# A nanobody against a DUF3558 domain protein

The surface this nanobody covers is mostly helical, with a nonpolar patch of leucine, valine, alanine and proline bordered by charged side chains. It belongs to a DUF3558 domain-containing protein from Plantactinospora sp. KBS50.

Target sequence: MPVTVSRSGGFAGGAETIAVRADGSWTRKGSGSPRSGSLTAEQRNRLWSLLGDPRLAGEAGTHQRQGCADTYEWTVAAGSTKVDYTECLAPANRPPVAAAVAELVDTATR

Starting nanobody: QVQLVESGGGLVQVGGSLRLSCVVSGSDFDNGIVGWYRQAPGKRREMVADIFFNGNTFYAGSVKGRFTISRDNAKKTSYLQMNNVKPEDTGVYYCRLFAGGPYWGQGTQVTVSS

Backbone model:
Amino acid sequence: MPVTVSRSGGFAGGAETIAVRADGSWTRKGSGSPRSGSLTAEQRNRLWSLLGDPRLAGEAGTHQRQGCADTYEWTVAAGSTKVDYTECLAPANRPPVAAAVAELVDTATR
Amino acid sequence: QVQLVESGGGLVQVGGSLRLSCVVSGSDFDNGIVGWYRQAPGKRREMVADIFFNGNTFYAGSVKGRFTISRDNAKKTSYLQMNNVKPEDTGVYYCRLFAGGPYWGQGTQVTVSS
Repeated sequence: MPVTVSRSGGFAGGAETIAVRADGSWTRKGSGSPRSGSLTAEQRNRLWSLLGDPRLAGEAGTHQRQGCADTYEWTVAAGSTKVDYTECLAPANRPPVAAAVAELVDTATR
Repeated sequence: QVQLVESGGGLVQVGGSLRLSCVVSGSDFDNGIVGWYRQAPGKRREMVADIFFNGNTFYAGSVKGRFTISRDNAKKTSYLQMNNVKPEDTGVYYCRLFAGGPYWGQGTQVTVSS
């Protein structure tokens, strides 16, 4: 299942978009040079386990708080599910499956 | 406040076994992803094994078949059973919990002697 992970905001205010295709190939576009590659088999298996978690659909929508400044905003989009959240939230208040997807994809495509 | 405390590191002979433990407090352990990472001198920290909240496990290729990750949610503890250890397994082993964001332990040294 394809997934798109986007990050915006932060101190510098830039935006990055990471598109991962069903075959595990990916592109990462943002303020730096565009990059592309393929996930390893282990990375794909970990990602598919997260995307198949039934809790992900229940996390759909926007997770935010007032008073945030200079923090990253994340979007995780898979199928018809879109989860938005701010890093301004304490970890315990972030959507757990979507945050794990964003962390895995961001780390694997660096 | 979230705390992760690793234990069980030490000196082990090539081909031997060692069991690492990670006790977690102050977090929703049951809904987190527990991982074990290691760092050899002069190298980057690398993932060794993960165990997901649903019990699914994932291993780095270099340890697959030799190491086993497990979790005991009642004790808020993860274990890494290291069997048939090799010199390249030497390093500091870190427990990691991902629960909305990452939390790290202080690390425990494993030294494999020939």

Numbering runs sequentially along each chain, not by an antibody scheme. All structures and outcomes here are computed, with no assay behind them. Each mutant is made from, and compared with, the best design so far, the incumbent.

## 1. Gly100Ser

Gly100, in the nanobody's CDR3, hydrogen-bonds through its backbone to the target's Arg94. The predicted outcome of Gly100Ser is a large loss of binding. No reliable complex emerges, perhaps because the loop needs a conformation or a close approach that only glycine allows.

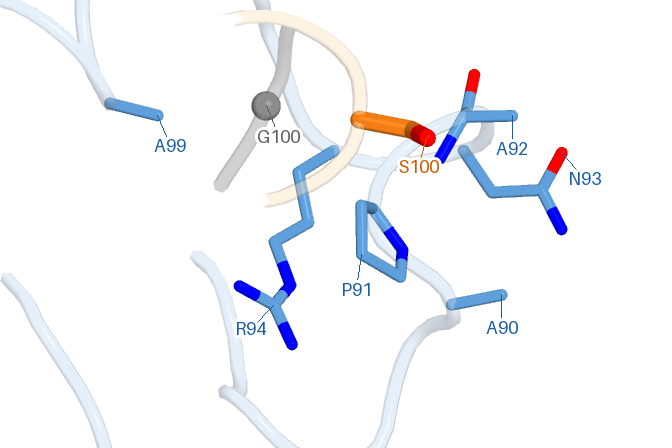
Gly100Ser overlaid on the incumbent's pose near the target's Pro91 and Arg94, with the old side chain gray, the new one orange and target residues blue. The close-ups each come from a single predicted structure, whose polar contacts are dashed; the discussion ignores those that don't recur across predictions.

## 2. Phe52Tyr

In CDR2, Phe52 lies against the target's Arg46, Ser49 and Leu50. Here is how the tyrosine variant fares: it is predicted to bind far worse. It cannot be placed with confidence, and I suspect the added hydroxyl is unwelcome in a snug, largely nonpolar site.

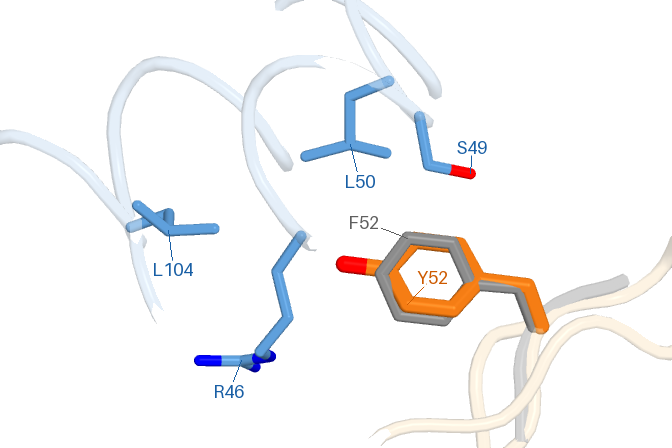
Phe52Tyr overlaid on the incumbent's pose, with the target's Arg46, Ser49, Leu50 and Leu104.

## 3. Phe52Leu

The same ring, on the target's Arg46, Ser49 and Leu50, now becomes leucine. This gives a binder predicted to be on par with the incumbent. Leu52 keeps Ser49 and Leu50 but gives up Arg46, while the nanobody's Asn31 picks up the target's Pro96. Aromaticity seems dispensable here, though the phenylalanine stays for now.

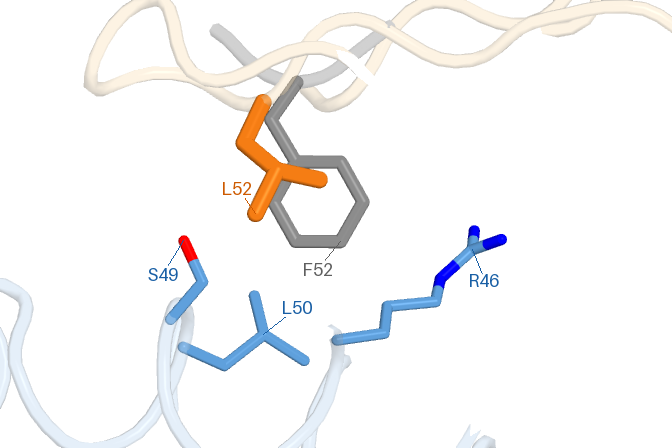
Phe52Leu beside the target's Arg46, Ser49 and Leu50.

## 4. Tyr59His

Tyr59, in CDR2, only grazes the target's Glu42. The computed effect of Tyr59His on engagement is an improvement, and this mutant becomes the incumbent. Histidine is just as peripheral, so the contacts do not explain the gain.

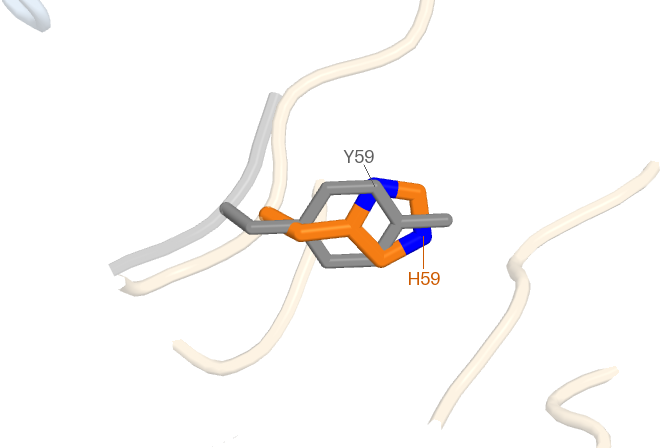
Tyr59His, with no target residue close enough to be drawn.

## 5. Asn31Trp and His59Asn

Asn31, in CDR1, hydrogen-bonds to the target's Arg55 and touches Pro96, while His59 brushes the target's Glu42. With tryptophan and asparagine in their places, the nanobody is expected to bind far worse. No convincing pose is found. A bulky indole replacing a small polar contact is the more obvious suspect, but the two mutations cannot be separated.

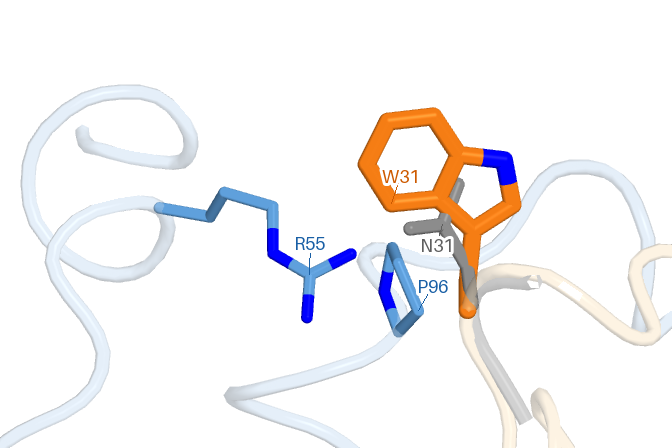
Asn31Trp overlaid on the incumbent's pose, near the target's Arg55 and Pro96.

## 6. Phe52Met and Phe53Met

Phe52 contacts the target's Arg46, Ser49 and Leu50, and its CDR2 neighbor Phe53 covers Leu50, Asp53, Arg55 and Val97. Two methionines make for a far better predicted binder, and both are carried forward.

Met52 rests on the target's Arg46 and Leu50. Met53 keeps Leu50, Arg55 and Val97, lets go of Asp53, and adds a hydrogen bond from its backbone to Arg55. Flexible nonpolar chains may settle around Leu50 more easily than rigid rings, although neither mutation can take the credit alone.

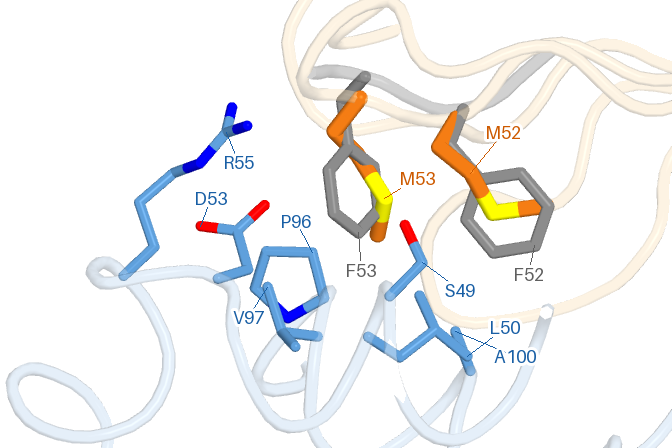
Phe52Met and Phe53Met, with target residues including Leu50, Arg55 and Val97.

## 7. Asp50Trp and Gly100Phe

Asp50, in CDR2, forms a salt bridge with the target's Arg46, and the Gly100 backbone bonds to the target's Arg94. The modelled result of Asp50Trp with Gly100Phe is a severe loss. The complex is no longer well defined. Removing the charge pair or crowding the glycine site could each be enough.

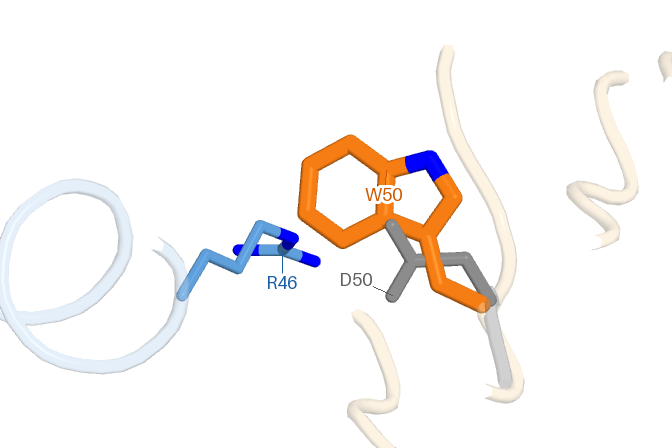
Asp50Trp overlaid on the incumbent's pose, next to the target's Arg46.

## 8. Phe58Tyr

Phe58, in CDR2, lies along the target helix at Asn45, Arg46 and Ser49. As for the tyrosine variant, it is predicted to bind worse. Tyr58 gains a hydrogen bond to the backbone of Asn45 and still meets Asn45 and Arg46, but leaves Ser49. Accommodating the hydroxyl may shift the ring at a cost the new bond does not repay.

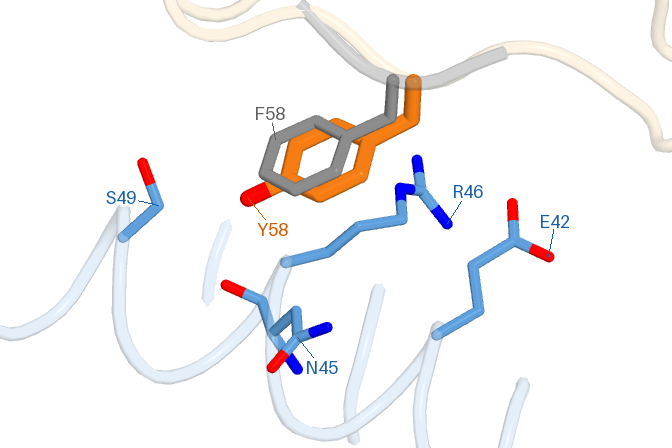
Phe58Tyr with the target's Glu42, Asn45, Arg46 and Ser49.

## 9. Asp50Arg

This mutation reverses the charge of Asp50, the partner of the target's Arg46. The mutant is expected to be a far poorer binder than the incumbent. It has no trustworthy pose, plausibly because a salt bridge has given way to two arginines repelling each other.

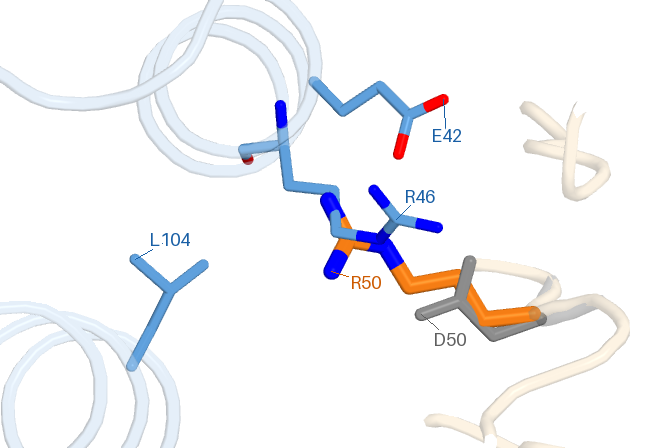
Asp50Arg overlaid on the incumbent's pose, with the target's Glu42, Arg46 and Leu104.

## 10. Phe58Thr and Gly100Ala

Phe58 spans the target's Asn45, Arg46 and Ser49, while Gly100 holds the backbone bond to Arg94. The predicted outcome of Phe58Thr with Gly100Ala is a large loss. The docking becomes uncertain. Threonine probably covers too little of the helix, and even a methyl may be too much at position 100, but neither is tested alone.

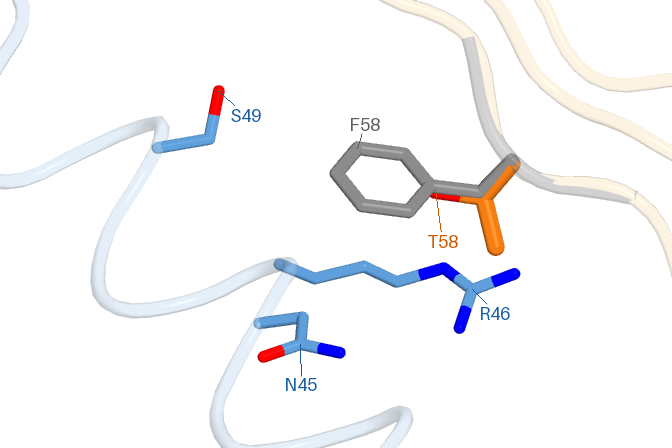
Phe58Thr overlaid on the incumbent's pose, by the target's Asn45, Arg46 and Ser49.

## 11. Arg96Lys and Gly100Glu

In CDR3, Arg96 makes a salt bridge with the target's Glu103, and Gly100 bonds to the target's Arg94. With lysine and glutamate substituted, computed binding is far worse. No dependable complex forms, even though lysine preserves the charge. Given the Gly100Ser result, losing glycine could account for this, so lysine's own effect remains unknown.

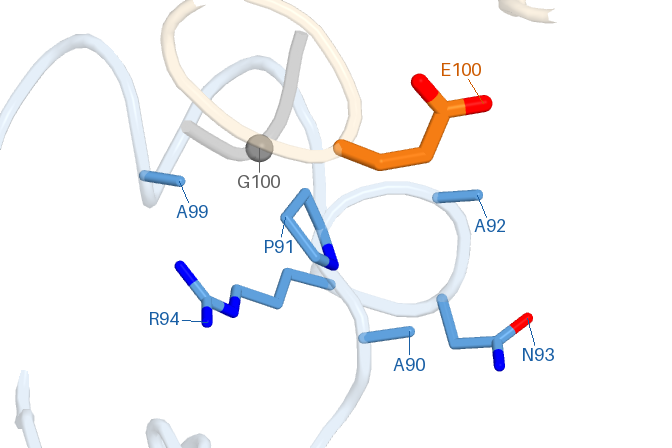
Gly100Glu overlaid on the incumbent's pose, near the target's Pro91, Arg94 and Ala99.

## 12. Gly101Ala

The next CDR3 residue, Gly101, makes only glancing contact with the target's Pro91 and Arg94. Alanine here gives a better predicted binder, which takes over as incumbent. Ala101 sits against Pro91, and elsewhere the nanobody's Asp50 adds close packing to its salt bridge with Arg46. The methyl probably fills a small gap beside the proline and may also steady the loop.

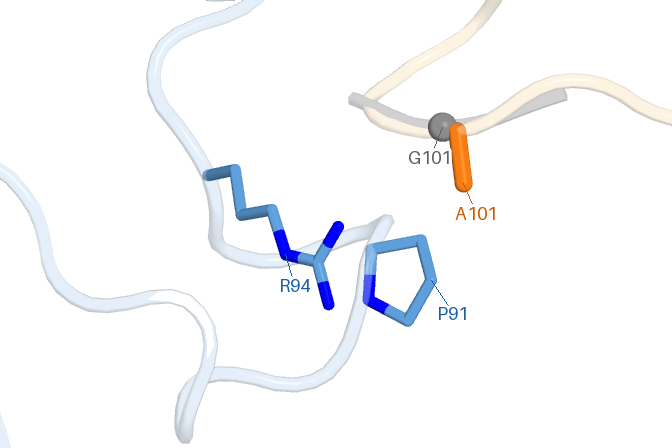
Gly101Ala beside the target's Pro91 and Arg94.

## 13. Ala101Glu

Ala101 leans on the target's Pro91, with Arg94 nearby. The modelled consequence of Ala101Glu is a steep drop in binding. Glu101 keeps Pro91 and even forms a salt bridge with Arg94. However, the nanobody's Met53, Asn54 and Tyr103 lose their respective contacts with the target's Leu50, Ser49 and Pro91. The longer, charged side chain seems to pull the whole interface out of register.

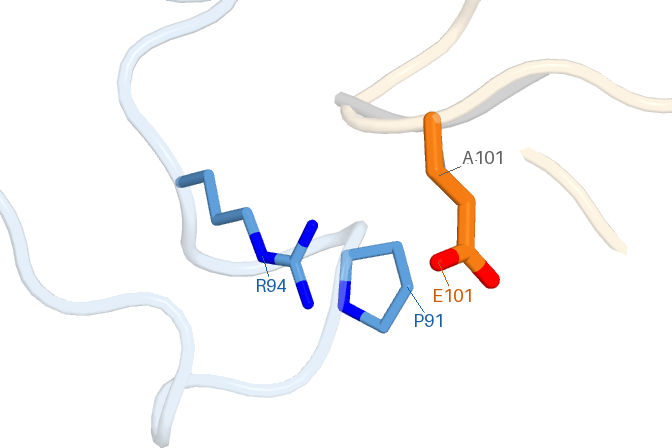
Ala101Glu beside the target's Pro91 and Arg94.

## 14. Gly100Lys

Gly100, with its backbone bond to the target's Arg94, now becomes lysine. This variant is predicted to bind far worse. No credible pose remains. Repulsion from Arg94 may contribute, but uncharged serine also fails, so the simpler inference is that this position tolerates no side chain.

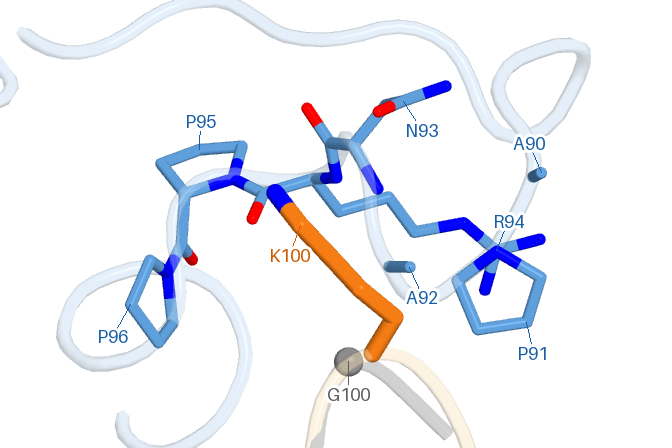
Gly100Lys overlaid on the incumbent's pose, along the target's Ala90 to Pro96.

## 15. Asn54Thr

Asn54, in CDR2, hydrogen-bonds to the target's Ser49. Asn54Thr is expected to be a poorer binder than the incumbent. Thr54 touches the target's Asp53 instead, and the bond to Ser49 is gone. The shorter, branched side chain presumably lacks the reach of the amide.

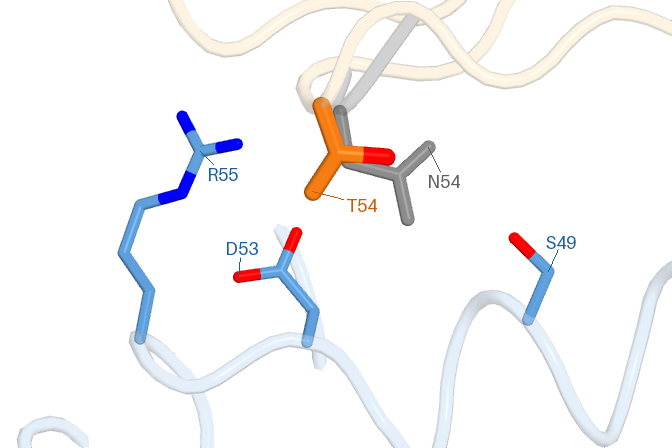
Asn54Thr with the target's Ser49, Asp53 and Arg55.

## 16. Tyr103Val

Tyr103, in CDR3, lies against the target's Pro91. The predicted effect of Tyr103Val is a heavy loss. The nanobody's placement becomes unreliable. Aromatic rings pair well with proline, and valine is probably too short to supply that surface.

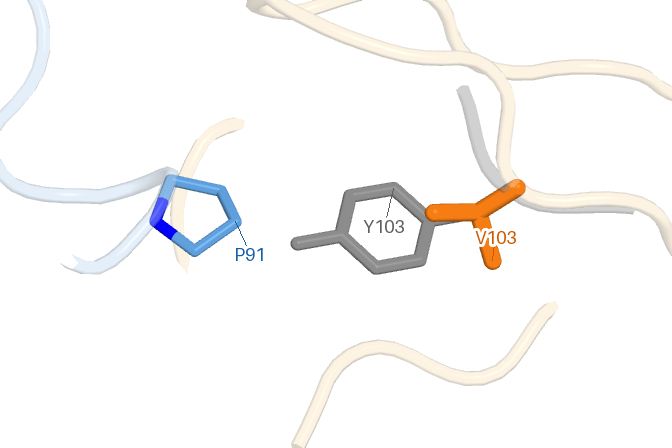
Tyr103Val overlaid on the incumbent's pose, near the target's Pro91.

## 17. Met53His

Met53 contacts the target's Leu50, Arg55 and Val97, and its backbone bonds to Arg55. With histidine there, modelled binding is far worse. His53 retains only packing against Arg55, and the nanobody's Asn31, Ile33 and Asp50 lose their packing against the target's Pro96, Leu50 and Arg46, respectively. A polar ring appears ill suited to a patch that accepts phenylalanine or methionine.

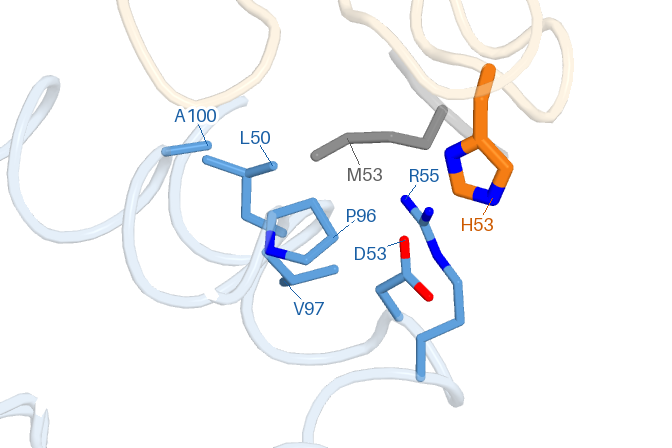
Met53His, with target residues including Leu50, Arg55 and Val97.

## The resulting design

The best design is mutant 12, carrying Phe52Met, Phe53Met, Tyr59His and Gly101Ala. Its interface is modelled with confidence, and it is predicted to bind far better than the starting nanobody.

Final nanobody: QVQLVESGGGLVQVGGSLRLSCVVSGSDFDNGIVGWYRQAPGKRREMVADIMMNGNTFHAGSVKGRFTISRDNAKKTSYLQMNNVKPEDTGVYYCRLFAGAPYWGQGTQVTVSS

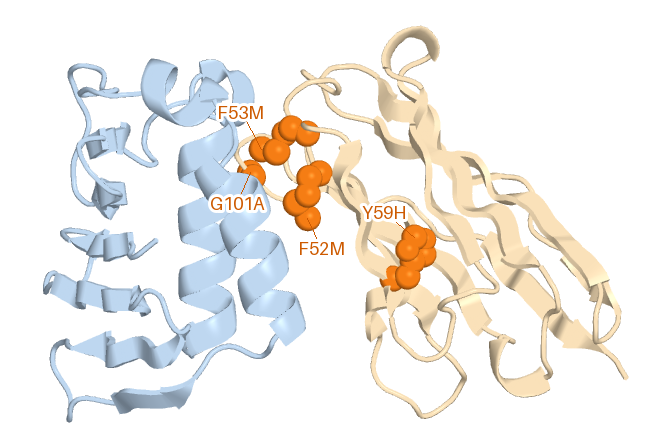
The whole final complex, with the target pale blue, the nanobody pale orange and side chains that differ from the start as orange spheres.

## What this target wants

The predictions favor nonpolar cover over the target's Leu50 and Val97, best supplied here by paired methionines at binder positions 52 and 53, with Ile33 alongside. Along the same target helix, they favor Asp50 opposite Arg46, phenylalanine at 58, and Asn54 bonded to Ser49, which the binder's Asn56 also engages. Histidine is preferred to tyrosine at 59, for reasons the contacts do not reveal.

In CDR3, they favor glycine at 100 for the backbone bond to the target's Arg94, with a small alanine at 101 and an aromatic ring at 103 against Pro91. The binder's Arg96 and Phe98 meet the target's Glu103, and its Asn31 meets Arg55, though none of these three is tested in isolation.

The changes to avoid, on these predictions, are a side chain at 100, a positive charge at 50, tyrosine at 52 or 58, a polar ring at 53 and glutamate at 101. A new hydrogen bond or salt bridge is no bargain here when it costs the surrounding fit.